# Designing a minibinder for a Rhodoferax DUF1653 protein

The target is a DUF1653 domain-containing protein from Rhodoferax, possibly a single domain of it.

Target sequence: MPPIPLNPDQCKPGVQLRHYKGGLYTVVGTCLIEATLELGVLYKPLQGDKQDTVWMRPLADMQEMVSTENGTVPRFVVIAEAE

Starting binder, 63 residues: EEVVAGVEVISVDFRRRRRRGRPYYIAYVIYRDREGQLFARAFRVPRGQVTYAAVLREFARRR

Computed backbone of the complex, before any changes:
Amino acid sequence: MPPIPLNPDQCKPGVQLRHYKGGLYTVVGTCLIEATLELGVLYKPLQGDKQDTVWMRPLADMQEMVSTENGTVPRFVVIAEAE
Amino acid sequence: EEVVAGVEVISVDFRRRRRRGRPYYIAYVIYRDREGQLFARAFRVPRGQVTYAAVLREFARRR
């Protein structure tokens, strides 16, 4: 069975994410990574002073499973859909 | 937002990486083309040139 990646519908502006270490973020949108044409997710801290700073991670990186002492978990999970 | 070399630059995201224990920087320039499509272009940034102005100049040169 092929893996089910996060699809573009889950990477909409306003969607909220939790990093496995507890950080909270909101999705700004998506882009294409020029060198590979893979999807990049644009996001920023959910709260904080710098709301005009936009970060980028490849979607594949955000979909990775990470090993923790409590098992293997996704690096990021969706915790709230765009309204 | 700034038009550079015919595209609209949205943001620049600097990342510090390590290779063989040595730090180096990569800049991701996030830009929108004429059709509204967002892209991220990555290139290595020399130490001491991790500034918006230097990155945008290099971005324009490589277009």

The site centres on two stretches of target strand and loop, T30 to E34 and T53 to P58, with L42 and Y43 nearby. Binder strand 4 pairs with the first through backbone hydrogen bonds, strand 2 hydrogen-bonds to the second, and strand 3 rests on target L42 and M56. All structures and changes in binding here are computed, not measured. Replacements always refer to the binder.

## Trial 1

Do F39P and A40V improve the fit to the target?

Result: No, predicted binding is far worse.

On strand 4, F39 lies against target L32 and E34, while A40 pairs with their backbones. The variant cannot be placed reliably. Proline may distort the strand, though valine could also contribute.

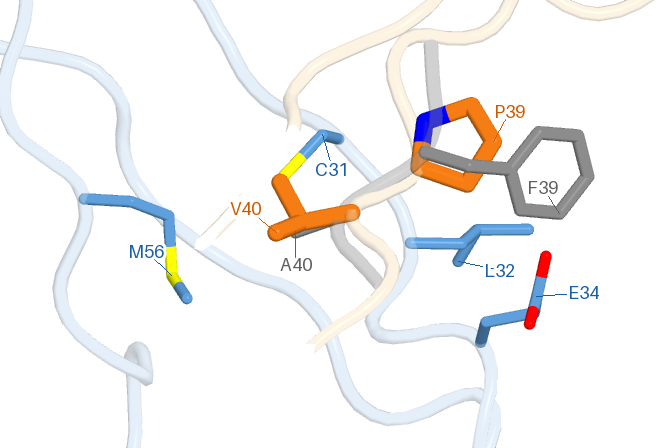
A40V and F39P overlaid on the earlier pose, with old side chains gray, new ones orange, and target C31, L32, E34 and M56 blue. Each close-up shows one of several predicted models, with close polar atoms joined by dashes; the text goes by what most predictions agree on, which may be fewer bonds.

## Trial 2

What is the expected effect of D13E, Y31R and R41K?

Result: They are expected to diminish binding.

On strand 2, D13 touches target W55 and hydrogen-bonds to the M56 backbone; the longer glutamate does neither. On strand 3, R31 loses tyrosine's hydrogen bond to target E34. K41 preserves the salt bridge to E34, making the other replacements likelier causes.

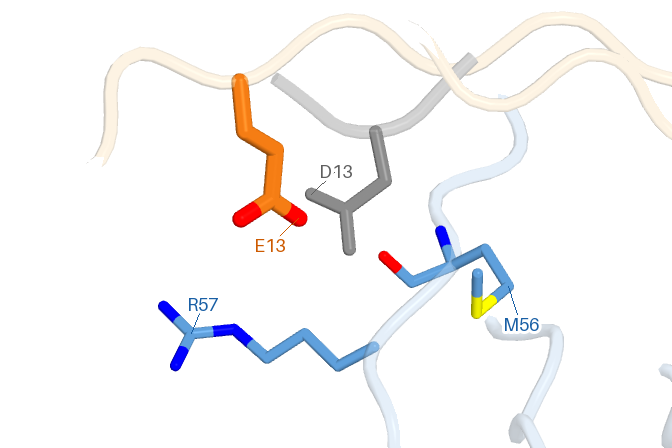
D13E near target M56 and R57, with the old binder overlaid on the new pose.

## Trial 3

Would D13N and R41H make the binder better?

Result: Probably, yes; predicted binding improves, and both are carried forward.

N13 keeps aspartate's contacts and adds a hydrogen bond to the target V54 backbone, plausibly because an amide can donate as well as accept. H41 trades the salt bridge with target E34 for a hydrogen bond, and binder R63 now supplies a salt bridge. Neither replacement can be credited alone.

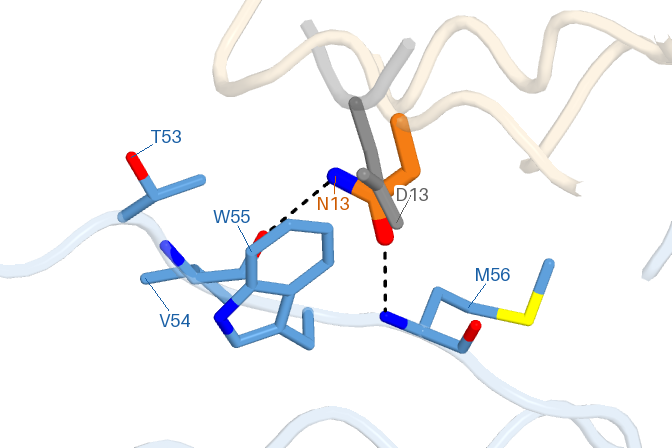
D13N beside target T53, V54, W55 and M56.

## Trial 4

Could R15K, Y31R, F39H and A40I give a tighter hold?

Result: No, the predicted hold is far looser.

In the best design so far, R15 hydrogen-bonds to the target M56 backbone, and the other three residues all contact target E34. No dependable complex emerges, perhaps because both halves of the site are disturbed.

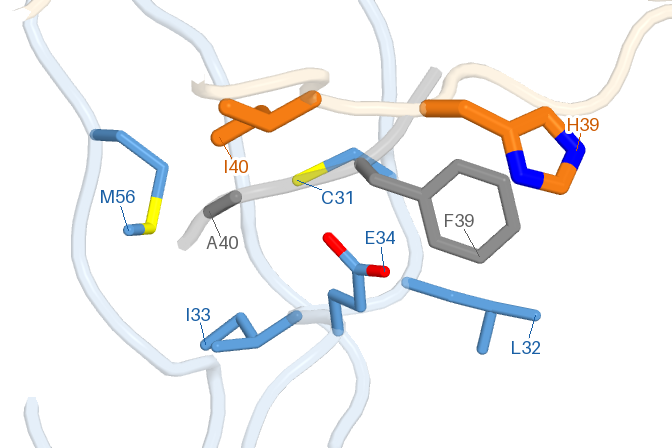
A40I and F39H with target C31 to E34 and M56.

## Trial 5

Do R15S, Y28H and Y31R sacrifice binding strength?

Result: Yes, much predicted strength is lost.

The short S15 gives up arginine's contacts with target M56 and R57. H28 only grazes target M56, where tyrosine packs, and R31 lets go of target E34. Binder S11 and N13 each lose a hydrogen bond too, suggesting that strand 2 loosens.

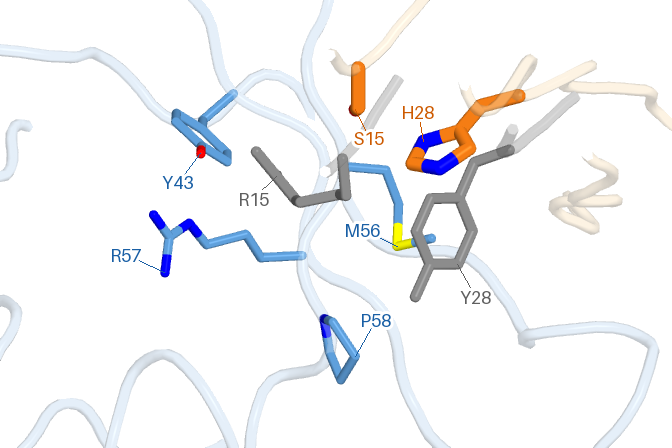
R15S and Y28H near target Y43, M56, R57 and P58.

## Trial 6

Do S11A, L38V and R63Q improve complementarity?

Result: No, predicted binding is about the same, so none is kept.

A11 still touches target V54 but lacks serine's hydrogen bond, and Q63 drops the salt bridge to target E34. Both bonds seem dispensable here. V38, like leucine, rests on target C31 and pairs with the L32 backbone.

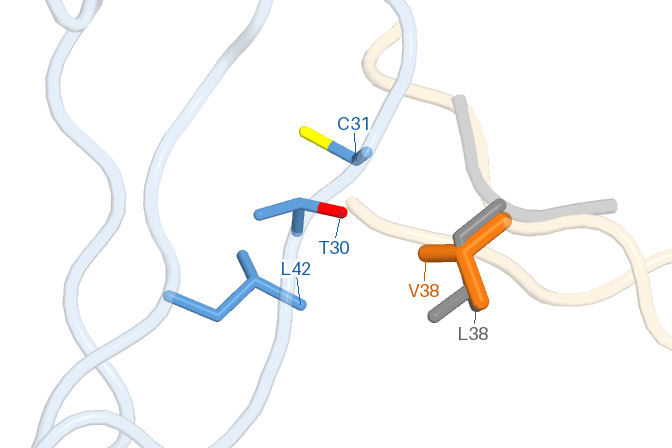
L38V beside target T30, C31 and L42.

## Trial 7

How are Y31L, Q37A and R63E expected to affect binding?

Result: They are expected to diminish it greatly.

Q37 only brushes target L32, but Y31 and R63 both engage target E34. Removing the hydroxyl and bringing in a negative charge probably suits that glutamate poorly, although there is no reliable pose to confirm this.

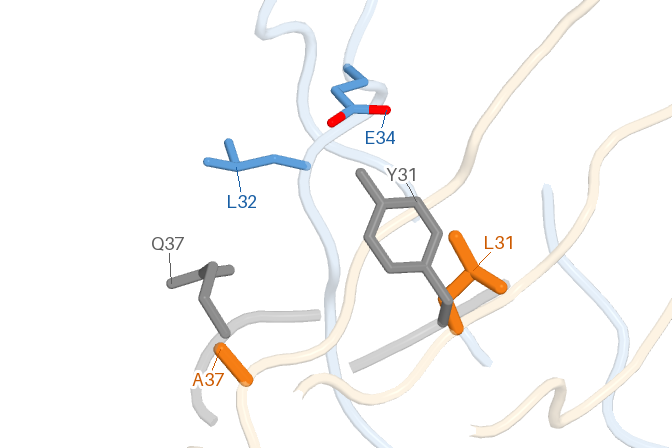
Y31L and Q37A with target L32 and E34.

## Trial 8

Would S11A, L38N, Q49L and R63Q make the binder better?

Result: Probably not; predicted binding looks unchanged, and none is kept.

A11 and Q63 shed the same bonds as in trial 6, and loop position 49 has no lasting target contact either way. N38 retains leucine's contacts and adds a hydrogen bond to the target T30 backbone, so this position appears to tolerate a polar side chain.

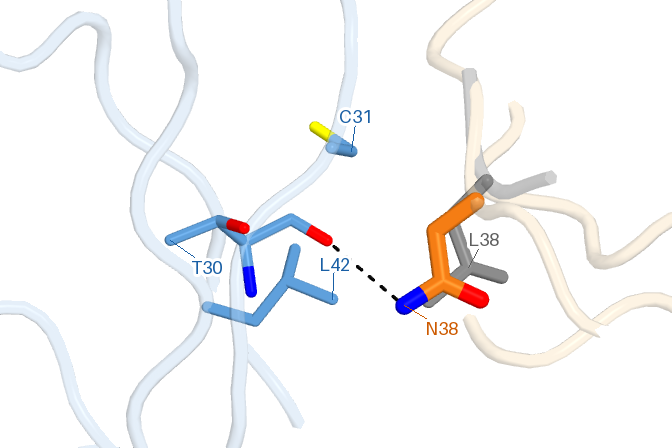
L38N beside target T30, C31 and L42.

## Trial 9

Could N13I, F39Y and A40P tighten the hold?

Result: No, the modelled hold is much looser.

The variant finds no convincing placement. Isoleucine cannot reproduce N13's side-chain hydrogen bonds to target V54 and M56. Proline lacks a backbone NH, which probably disrupts the pairing of position 40 with target L32 and E34.

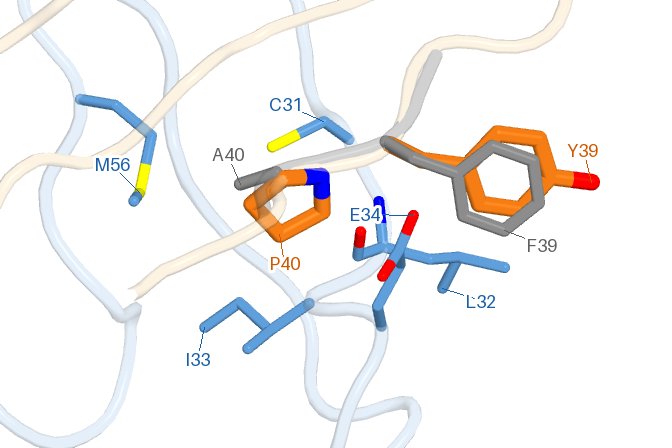
A40P and F39Y overlaid on the earlier pose, with target C31 to E34 and M56.

## Trial 10

Do R15D, Y31E and F39V cost binding strength?

Result: Yes, predicted strength falls sharply.

Aspartate might seem a better neighbour for target R57 than R15, but it may be too short to reach the target. E31 could repel target E34, and V39 offers target L32 less surface than phenylalanine. With the pose uncertain, these remain inferences.

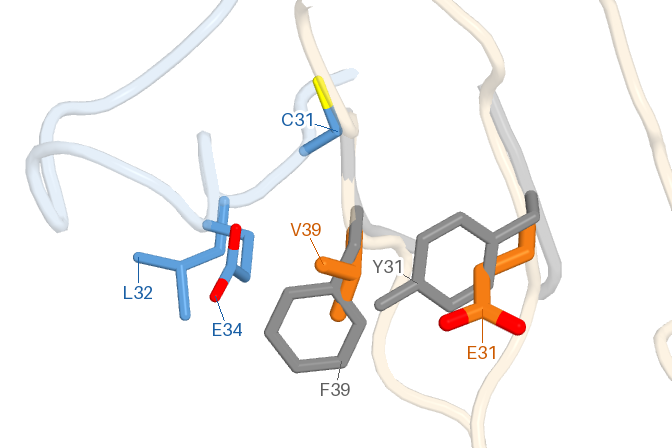
F39V and Y31E near target C31, L32 and E34.

## Trial 11

Do N13L, Q37D, L38F and A40W improve the interface?

Result: No, predicted binding worsens greatly.

Leucine removes the amide that bonds to target V54 and M56. Large rings also arrive at 38 and 40, where strand 4 pairs with target L32 and E34. Crowding could help explain why no trustworthy complex is found.

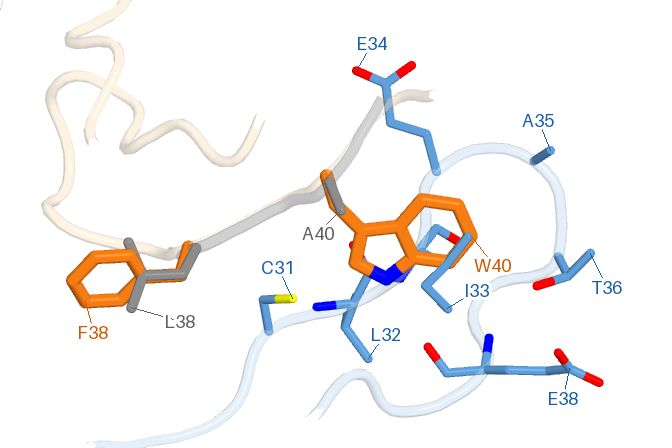
A40W and L38F overlaid on the earlier pose, with target C31 to T36 and E38.

## Trial 12

What effect should N13I and F39Y have?

Result: They are expected to diminish binding.

I13 lies against target V54, W55 and M56 without asparagine's hydrogen bonds, and binder S11 loses its bond too. Y39 touches target L32 but no longer E34. Trial 9 differs only by A40P and fares considerably worse, so proline appears to do harm of its own.

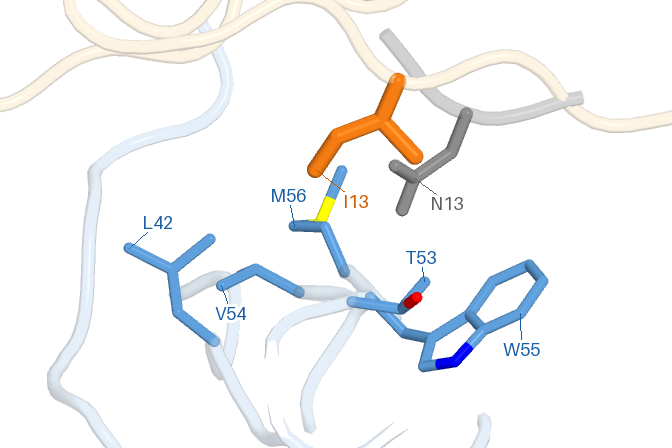
N13I with target L42 and T53 to M56.

## Trial 13

Would N13R, R15Q and A40L make a better binder?

Result: Probably not; it looks far worse in the prediction.

R13 merely skims target T53 and V54, Q15 disengages, and binder positions 11, 13 and 15 all lose their hydrogen bonds. L40 keeps its backbone pairing but shifts from target I33 to M56, possibly displacing binder Y28 and I30, which both lose that contact.

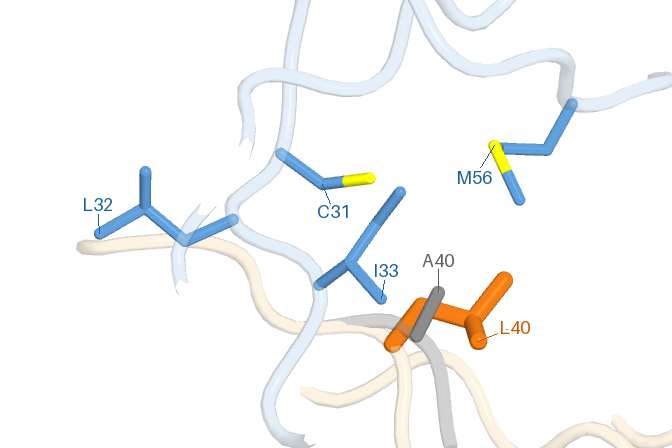
A40L with target C31, L32, I33 and M56.

## Trial 14

Could L38W and H41N give a firmer grip?

Result: No, the predicted grip is far weaker.

W38 keeps leucine's contacts and also reaches target L42, while N41 engages target E34 as histidine does. The only loss is binder F39 against target E34, so the contacts do not explain such a large drop.

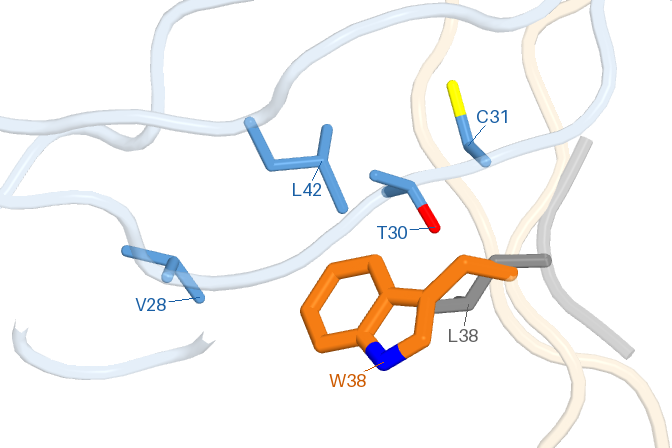
L38W among target V28, T30, C31 and L42.

## Trial 15

Do F39I, A40L and R63K sacrifice binding strength?

Result: Yes, the predicted loss is large.

Lysine retains the charge that R63 offers target E34, yet the binder has no reliable placement. Swapping the ring over target L32 for isoleucine, or enlarging A40 beside target I33, may upset strand 4.

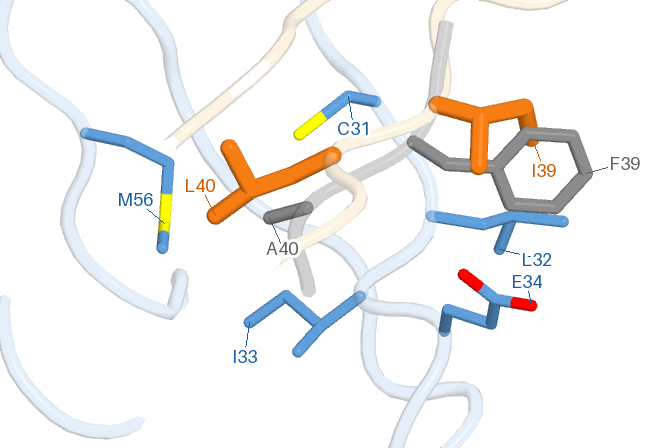
A40L and F39I with target C31 to E34 and M56.

## Trial 16

Do E8T, L38V, F39L and T51R improve the fit?

Result: Yes, predicted binding improves, and all four are carried forward.

The smaller V38 and L39 preserve the contacts with target C31, L32 and E34. Positions 8, on strand 2, and 51, in a loop, have no stable target contact before or after, and binder R63 loses its salt bridge. The contacts leave this gain unexplained.

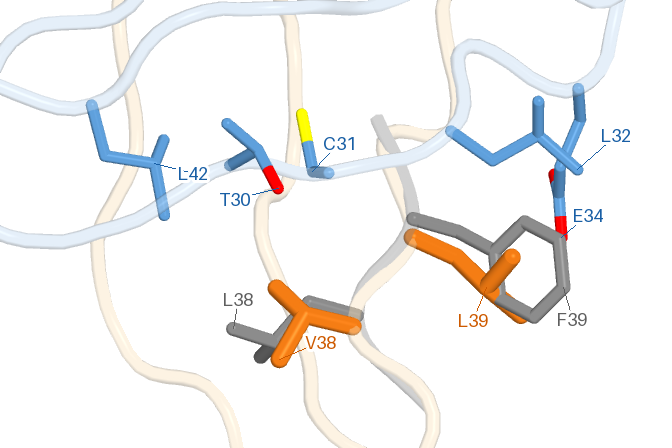
L38V and F39L with target T30, C31, L32, E34 and L42.

## Trial 17

What is the expected effect of E35R, A42V and R47P?

Result: Essentially no effect is expected, and none is kept.

Binder loop positions 35 and 47 remain off the interface. On strand 4, V42 just reaches target I33, where alanine has no regular contact, so the interface changes little.

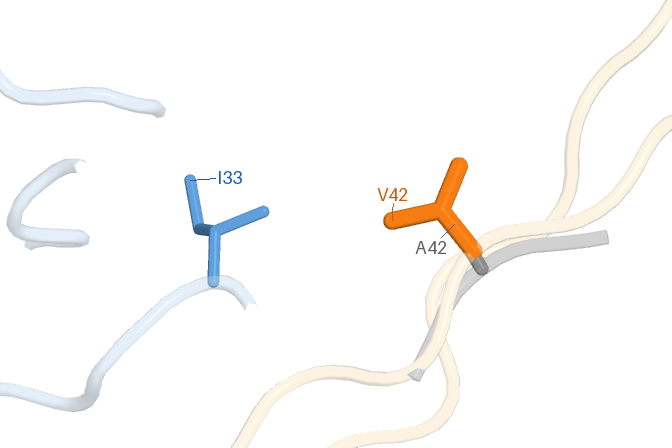
A42V beside target I33.

## Trial 18

Would L39F, A42V and F43M make the binder better?

Result: Probably, yes; predicted binding improves, and all three are kept.

On strand 4, the restored F39 rests on target L32 but gives up E34, V42 grazes target I33, and position 43 stays out of steady contact. Elsewhere, binder R15 gains a hydrogen bond to target Y43, and R63 regains its salt bridge. The benefit may be indirect and cannot be assigned to one replacement.

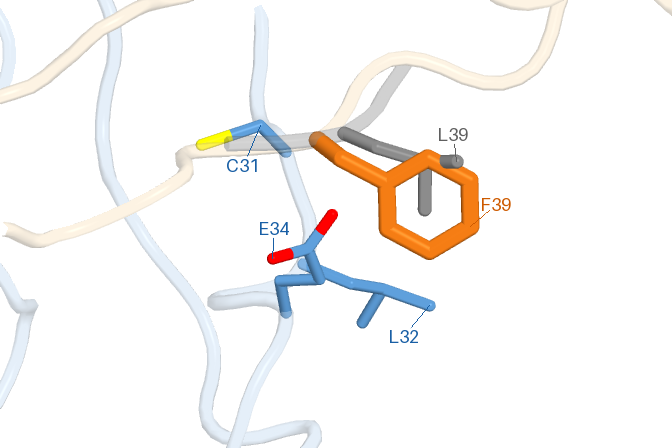
L39F near target C31, L32 and E34.

## Trial 19

Could N13E, V38I, F39N and R63L give a tighter hold?

Result: No, the predicted hold is far looser.

V38I is a mild change beside target C31. The others remove a hydrogen-bond donor near target V54, a ring over L32 and the charge facing E34. Together these losses may explain why no credible complex appears.

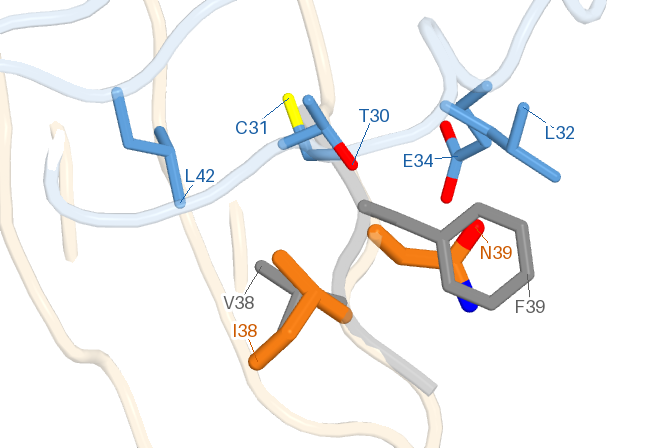
V38I and F39N overlaid on the earlier pose, with target T30, C31, L32, E34 and L42.

## What this target wants

The best design comes from trial 18 and carries E8T, D13N, L38V, R41H, A42V, F43M and T51R. It is predicted to bind far better than the start, with a confidently modelled interface.

Final sequence: EEVVAGVTVISVNFRRRRRRGRPYYIAYVIYRDREGQVFAHVMRVPRGQVRYAAVLREFARRR

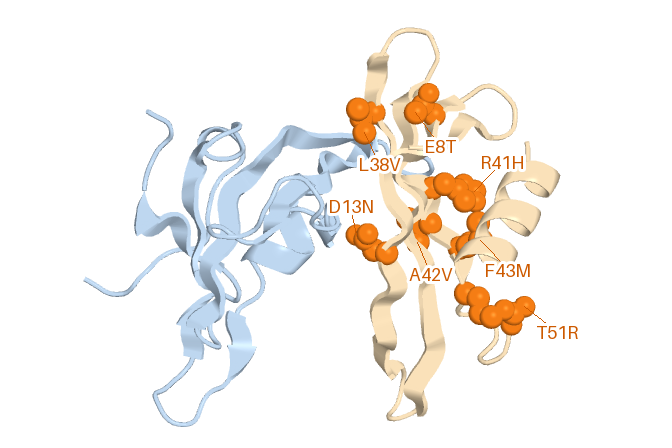
The final complex, with the target pale blue, the binder pale orange and side chains that differ from the start as orange spheres.

On binder strand 4, the predictions favor intact backbone pairing with target L32 and E34. That goes with a modest side chain at 38 (valine, leucine or asparagine), phenylalanine or leucine at 39, and alanine at 40.

On strand 2, they favor N13 and R15 for hydrogen bonds to the backbone of target V54 and M56, while position 11 accepts serine or alanine. Binder Y28 and I30 give target M56 hydrophobic cover. Around target E34, they favor donors such as binder Y31 and H41, with the R63 salt bridge apparently optional.

The predictions argue against proline at 39 or 40, anything larger than alanine at 40, large rings at 38, long or hydrophobic side chains at 13, and acids near target E34. Because replacements come in groups, most of these cautions are inferences from combined changes.